Mutating an antibody Fv against a DUF1871 domain-containing protein

The target is a DUF1871 domain-containing protein from Bacteroidota: MNSIIEKINCILALWNPIGVPQEIAMDEYKDYGSELFKYIDNPDLLMNCLEDILINKLELEYDLTNEIHLQDLKDVRDNIIQVCKPK

The starting Fv, numbered sequentially along each chain: VH: EVQLVESGGGLVQPGGSLRLSCVASGFTFSRYNMNWVRQAPGKGLEWLSYIDHDSRRIYYADSVKGRFTISRDNAKNSMYLQMNSLRAEDTAVYYCVRDDDDDDDDDDDDYDESWGQGTLVTVSS VL: DIVMTQSPLSLPVTPGEPASISCRSSQSSGPKYILIVDWYLQKPGQSPQLLIYLVSKRASGVPDRFSGSGSGTDFTLKISRVEAEDVGVYYCMQTYSDPTFGQGTRLEIK

Structure prediction before any mutation:
Amino acid sequence: MNSIIEKINCILALWNPIGVPQEIAMDEYKDYGSELFKYIDNPDLLMNCLEDILINKLELEYDLTNEIHLQDLKDVRDNIIQVCKPK
Amino acid sequence: EVQLVESGGGLVQPGGSLRLSCVASGFTFSRYNMNWVRQAPGKGLEWLSYIDHDSRRIYYADSVKGRFTISRDNAKNSMYLQMNSLRAEDTAVYYCVRDDDDDDDDDDDDYDESWGQGTLVTVSS
Amino acid sequence: DIVMTQSPLSLPVTPGEPASISCRSSQSSGPKYILIVDWYLQKPGQSPQLLIYLVSKRASGVPDRFSGSGSGTDFTLKISRVEAEDVGVYYCMQTYSDPTFGQGTRLEIK
């Protein structure tokens, strides 16, 4: 696993949308970074990937027509884009 | 054993130039990204520059941009820092740092970051 | 630039007792900025060494008495029982943007 994928997984764990205890959060979200990385150059596809992860894989009740939920997800997307950019 | 050995430090007058070297051994240098970090005497750490394994991505801290140039020669297992227009505030110990990069295995990853011993640069009139 | 502020700057500790070091960023908390913080130890006369990366993961060879935690703007390094070999200066570093270090915390045995 390269350090960029680990950074993406760490962003998900720090965001922690399930709300698991912090000491297990890194393990809870560790499987999604590779898929998100595939779409890093296309913000719209990256958003679709994040939506699929939240709704279908994590089975969270996110309402993407809700402006607050949508903004939270856009912020997470922007953090993922930022850590994938060269320093 | 991973080793990074910096050299080329010394005393230089303001406005002068120095070239630092970092010689690597004990690992496949051409697979790793590298950094320069400095520490002024009695002060904290400051990141300076990054170069990826194939020299395609190169970044500088604003404090050194335009004056310092990072480069590498993978055939010689070496990284360099060309420092021009040196100032008194550039006085520091300079470290080369091996970054963890492109390790794609499925193991429990132990992040493995290595630092050289440092080389002292003194800029004084 | 993101400023990382450490507290305390000097930390005298009795051997065998716990220690805690705080690192705060200048950025706002929440999903807008999700900082990733690493921790370093510089023992007297040595180069810095990585202790904790990705907020909470221990680097290779680091004893399990060291732990990292935090999110948002507040991050913490804890040592469950301080030993004499833990003496040195501790730095936090953010890796969200161009790396920036905290000013350091000097841990001393009293």

All structures and effects on binding here are computed predictions, not measurements.

Problem. Heavy-chain Asp99 has no steady target contact, the backbone of light-chain Lys32 hydrogen-bonds to target Asn79, and light-chain Ile36 rests against target Lys7 and Cys10. How does heavy-chain D99Y with light-chain K32M+I36D compare with the starting design, our first reference?

Solution. It ranks far worse, and no reliable pose is found. Putting a charge where Ile36 made nonpolar contact is a plausible cause, though no mutation is tested alone.

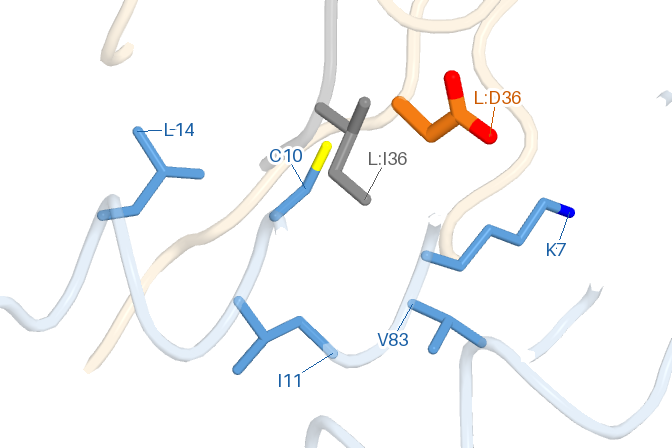
Light-chain I36D near target Lys7, Cys10 and Ile11, with the old side chain gray, the new one orange and target residues blue. Dashes in these pictures mark polar contacts in a single prediction; a bond that most other predictions lack is treated as absent in the text.

Problem. Heavy-chain Asn33 and Asp99 make no lasting target contact, and light-chain Tyr33 grazes target Asn79. What does heavy-chain N33Q+D99I with light-chain Y33I do?

Solution. Computed binding goes up, and this mutant becomes the reference. Contacts at all three positions are essentially unchanged, so they do not explain the gain.

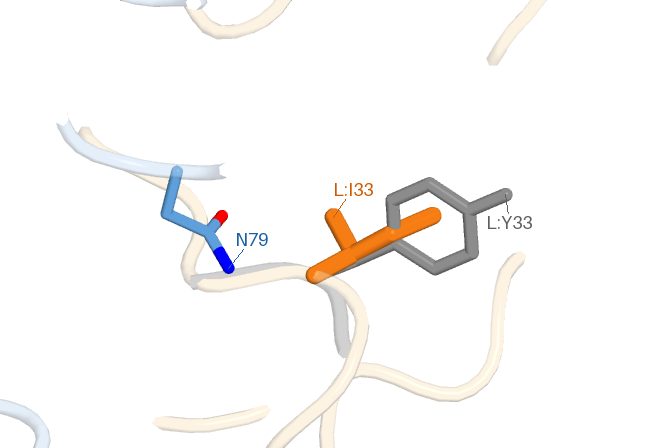
Light-chain Y33I beside target Asn79.

Problem. Light-chain Ile33 brushes target Asn79, while its neighbor Ile34 lies against target Ile11, Leu14 and Asn79, hydrogen-bonding to the last through its backbone. What follows from I33P+I34F?

Solution. The mutant ranks far worse. Phe34 also reaches target Trp15 and Val76, but the pose shifts and heavy-chain contacts with target Pro86 and Lys87 are lost. The bulky ring or the rigid proline may reposition the loop.

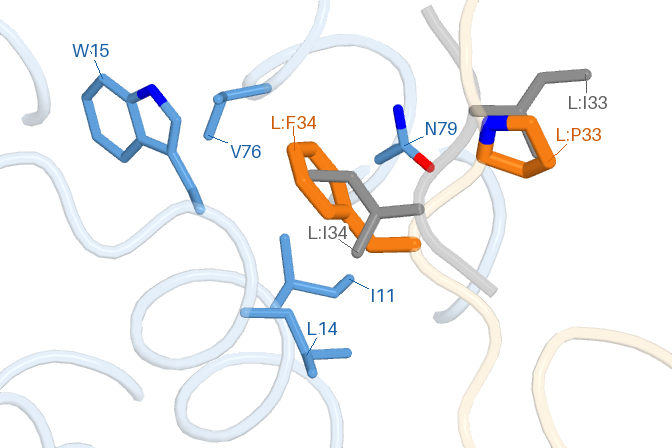
Light-chain I33P+I34F with target Ile11, Leu14, Trp15, Val76 and Asn79.

Problem. Heavy-chain Asp101 hydrogen-bonds to target Ser3 and forms a salt bridge with Lys7; light-chain Tyr53 skims target Glu6. How does heavy-chain D101E with light-chain Y53D fare?

Solution. Computed binding goes down. In a shifted pose, Glu101 keeps neither interaction, and Asp53 hydrogen-bonds to target Asn2 but sits near Glu6. Both the lost salt bridge and charge repulsion could contribute.

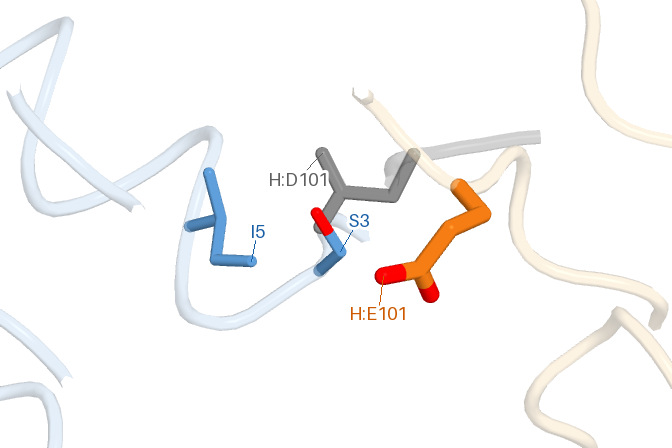
Heavy-chain D101E near target Ser3 and Ile5, with the old binder laid onto the new pose.

Problem. Heavy-chain Asp108 touches target Met1 and lies near the like-charged Glu6. Light-chain Thr95 grazes target Lys87, and Ser97 grazes Gln82 and Lys87. Where does heavy-chain D108N with light-chain T95L+S97G rank?

Solution. It ranks better and becomes the reference. The pose shifts: Asn108 has no steady contact, Leu95 lightly touches target Val83 and nearby residues, and the Gly97 backbone hydrogen-bonds to target Gln82 and Lys85. Reduced repulsion and glycine's flexibility may both help.

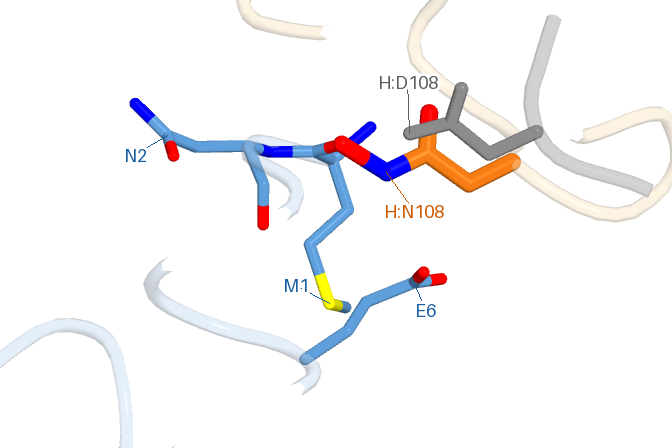
Heavy-chain D108N near target Met1, Asn2 and Glu6.

Problem. Heavy-chain Tyr111 just reaches target Ser3, and light-chain Ile33 just reaches target Asn79. What is the effect of heavy-chain Y111N with light-chain I33L?

Solution. This mutant ranks worse. Leu33 touches much as Ile33 did, while Asn111 has no steady contact. Elsewhere, heavy-chain Arg57 stops packing against target Pro86 and Lys87, and light-chain Gly97 loses its bond to Lys85, so the cost may be indirect.

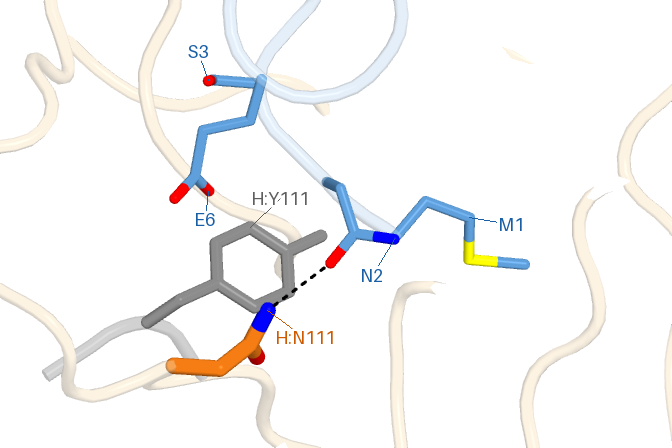
Heavy-chain Y111N near target Met1, Asn2, Ser3 and Glu6.

Problem. Light-chain Leu35 brushes target Leu14, and light-chain Ile36 now sits against target Cys10 and Ile11. What happens with L35F+I36V?

Solution. Computed binding rises, making this the reference. Phe35 still only brushes Leu14, while Val36 meets Cys10 and Leu14. Heavy-chain His53 gains contact with target Lys87, and light-chain Lys32 regains a backbone bond to target Asn79. The smaller, still nonpolar valine may let the loop settle, though Phe35 could also matter.

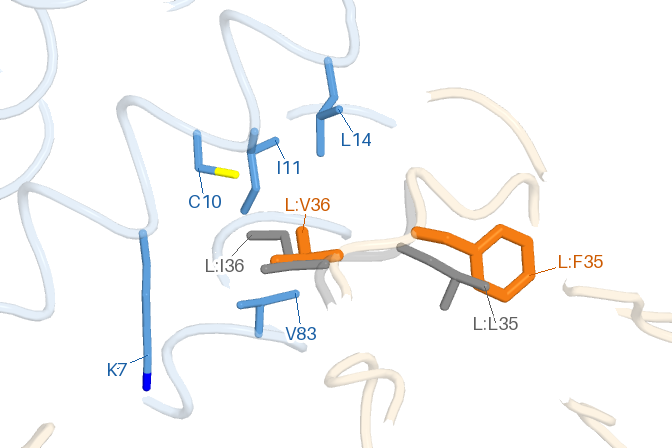
Light-chain L35F+I36V with target Lys7, Cys10, Ile11, Leu14 and Val83.

Problem. Heavy-chain Arg57 lies along target Pro86 and Lys87 and hydrogen-bonds to their backbone. Light-chain Ile33 grazes target Asn79, and Leu95 contacts target Val83. How does heavy-chain R57D with light-chain I33Y+L95I compare?

Solution. Computed binding drops sharply. Ile95 keeps the Val83 contact and Tyr33 stays peripheral, but Asp57 loses hold of the target's C-terminal tail. That is the likeliest cause, since aspartate lacks arginine's reach and hydrogen-bond donors.

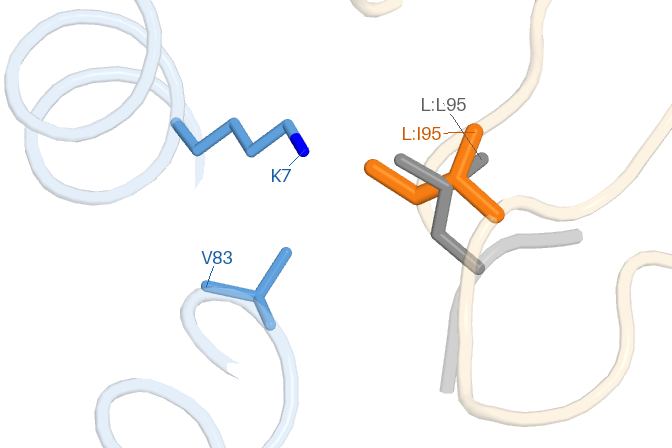
Light-chain L95I near target Lys7 and Val83.

Problem. Light-chain Ile33 skims target Asn79, Ile34 nestles among target Ile11, Leu14, Trp15, Val76 and Asn79, and Leu54 lies against target Glu6, Lys7 and Cys10. What does light-chain I33M+I34L+L54D do?

Solution. It ranks far worse, with no dependable pose. Asp54 would replace nonpolar packing with an acid beside Glu6, and leucine may fit the Ile34 site poorly; these effects cannot be separated.

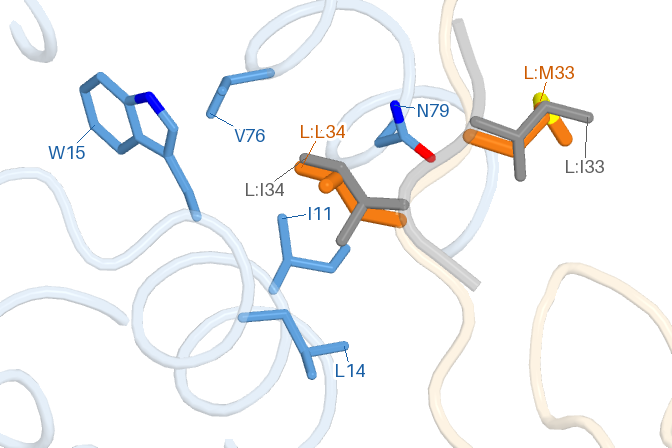
Light-chain I33M+I34L with target Ile11, Leu14, Trp15, Val76 and Asn79.

Problem. Heavy-chain Asp104 has no steady target contact, and light-chain Tyr53 grazes target Glu6. What comes of heavy-chain D104T with light-chain Y53F?

Solution. Computed binding is about unchanged, and the reference stays. Thr104 brushes target Asn2 and Phe53 still grazes Glu6, suggesting that neither the acid nor the hydroxyl contributed much.

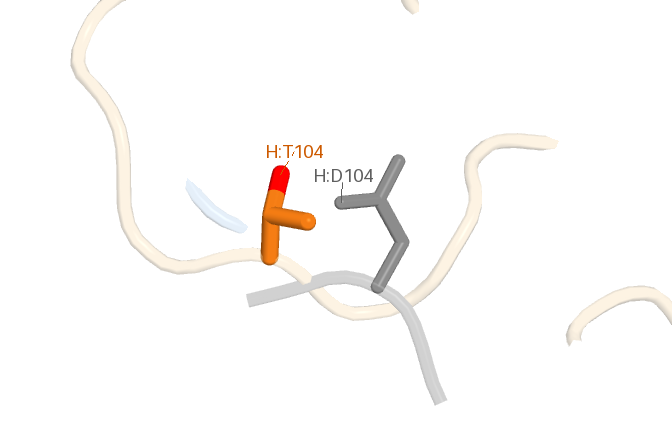
Heavy-chain D104T, with no target residue close enough to draw.

Problem. The backbone of heavy-chain Asp100 hydrogen-bonds to target Ser3. Light-chain Ile34 occupies its site around target Leu14, and Tyr53 skims target Glu6. How does heavy-chain D100P with light-chain I34V+Y53R rank?

Solution. It ranks far worse. Arg53 forms a salt bridge with Glu6, but Pro100 loses the Ser3 bond and Val34 no longer reaches target Ile11, Trp15 or Val76. The pose shifts, breaking heavy-chain Arg57's bonds to the tail. These losses probably outweigh the new charge pair.

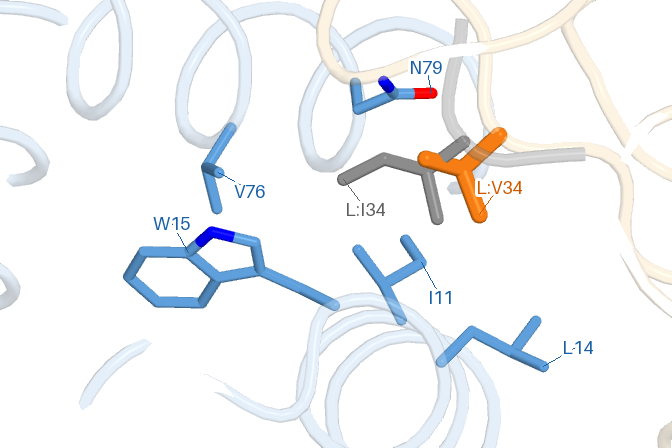
Light-chain I34V with target Ile11, Leu14, Trp15, Val76 and Asn79.

Problem. With heavy-chain Asp100 bonded to target Ser3 and light-chain Ile34 spanning target Ile11, Leu14, Trp15, Val76 and Asn79, what does heavy-chain D100Q with light-chain I34F do?

Solution. Computed binding falls. Gln100 loses the Ser3 bond, Phe34 loses Ile11, and the shifted pose again breaks heavy-chain Arg57's tail bonds. Isoleucine seems to fit position 34 better than phenylalanine, leucine or valine, although each came with other mutations.

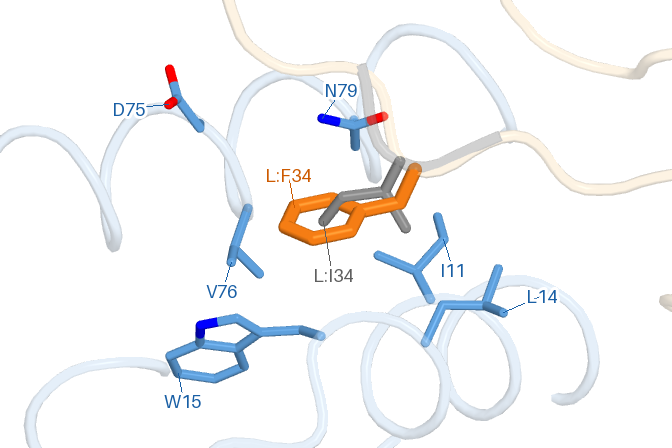
Light-chain I34F with target Ile11, Leu14, Trp15, Val76 and Asn79.

Problem. Heavy-chain Asp107 brushes target Met1, light-chain Tyr53 brushes target Glu6, and light-chain Val55 rests on target Leu14. What results from heavy-chain D107S with light-chain Y53N+V55D?

Solution. The mutant ranks far worse and yields no trustworthy pose. V55D is the main suspect, because a charge pressed against leucine gives up water without gaining a partner.

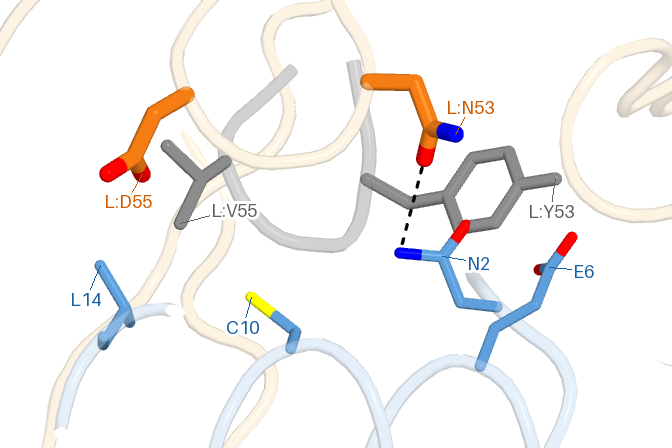
Light-chain Y53N+V55D near target Asn2, Glu6, Cys10 and Leu14.

Problem. Heavy-chain His53 contacts target Lys87, heavy-chain Asp105 grazes target Asn2, and light-chain Leu54 covers target Glu6, Lys7 and Cys10. How does heavy-chain H53Q+D105N with light-chain L54Y fare?

Solution. Computed binding goes far down. Tyr54 touches the same three residues, but Gln53 and Asn105 make no steady contact, and heavy-chain Arg57 loses its tail bonds. Either losing histidine or adding tyrosine's bulk could be responsible.

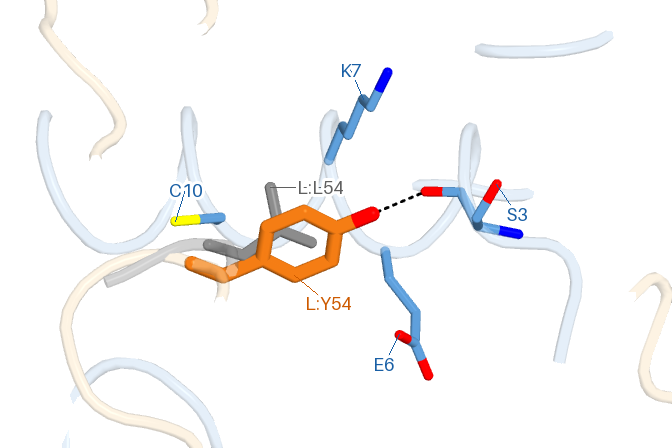
Light-chain L54Y with target Ser3, Glu6, Lys7 and Cys10.

Problem. Heavy-chain Asp107 lightly touches target Met1, and light-chain Leu54 sits on target Glu6, Lys7 and Cys10. Where does heavy-chain D107N with light-chain L54Y rank?

Solution. It ranks far worse. Asn107 has no steady contact, and Tyr54 adds a hydrogen bond to the target Ser3 backbone, yet heavy-chain His53's contact and Arg57's bonds with the tail disappear. Both L54Y mutants lose these, which suggests, without proving, that the larger ring disturbs the fit.

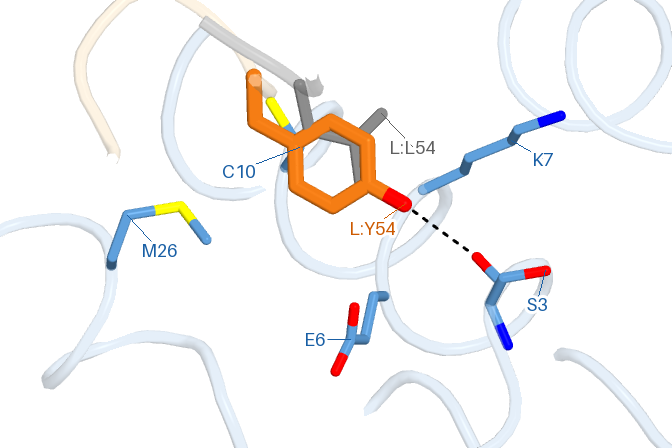
Light-chain L54Y with target Ser3, Glu6, Lys7, Cys10 and Met26.

The best design carries heavy-chain N33Q+D99I+D108N and light-chain Y33I+L35F+I36V+T95L+S97G. It ranks far better than the start, with a confidently predicted interface.

Its sequence is: VH: EVQLVESGGGLVQPGGSLRLSCVASGFTFSRYQMNWVRQAPGKGLEWLSYIDHDSRRIYYADSVKGRFTISRDNAKNSMYLQMNSLRAEDTAVYYCVRIDDDDDDDDNDDYDESWGQGTLVTVSS VL: DIVMTQSPLSLPVTPGEPASISCRSSQSSGPKIIFVVDWYLQKPGQSPQLLIYLVSKRASGVPDRFSGSGSGTDFTLKISRVEAEDVGVYYCMQLYGDPTFGQGTRLEIK

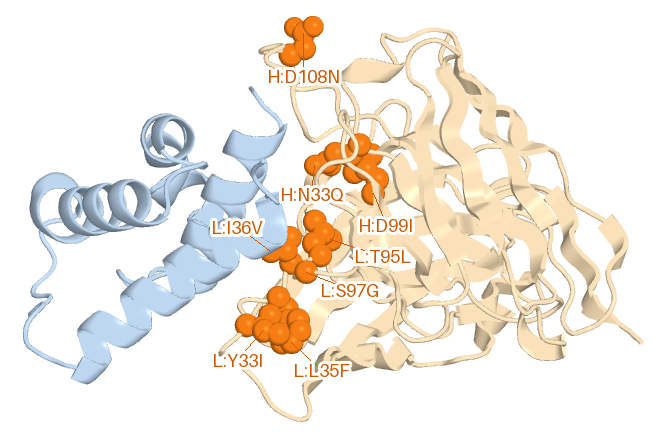
The final complex, target pale blue and binder pale orange, with side chains that differ from the start as orange spheres.

The predictions favor modestly sized aliphatic side chains against the target's helices: light-chain Ile34 among Ile11, Leu14, Trp15 and Val76, Val36 and Val55 on Leu14, Leu54 by Cys10, and Leu95 on Val83. They also favor backbone hydrogen bonds from light-chain Lys32 and Ile34 to target Asn79, from light-chain Gly97 to target Gln82 and Lys85, and from heavy-chain Asp100 to target Ser3. The target's Pro86 and Lys87 tail appears to want a long hydrogen-bond donor, heavy-chain Arg57, supported by His53.

Since mutations always came in groups, the cautions are inferences: avoid acids at light-chain 36, 54 and 55, added negative charge near target Glu6, aromatic rings at light-chain 34 and 54, and new local contacts that come at the expense of the hold on the tail.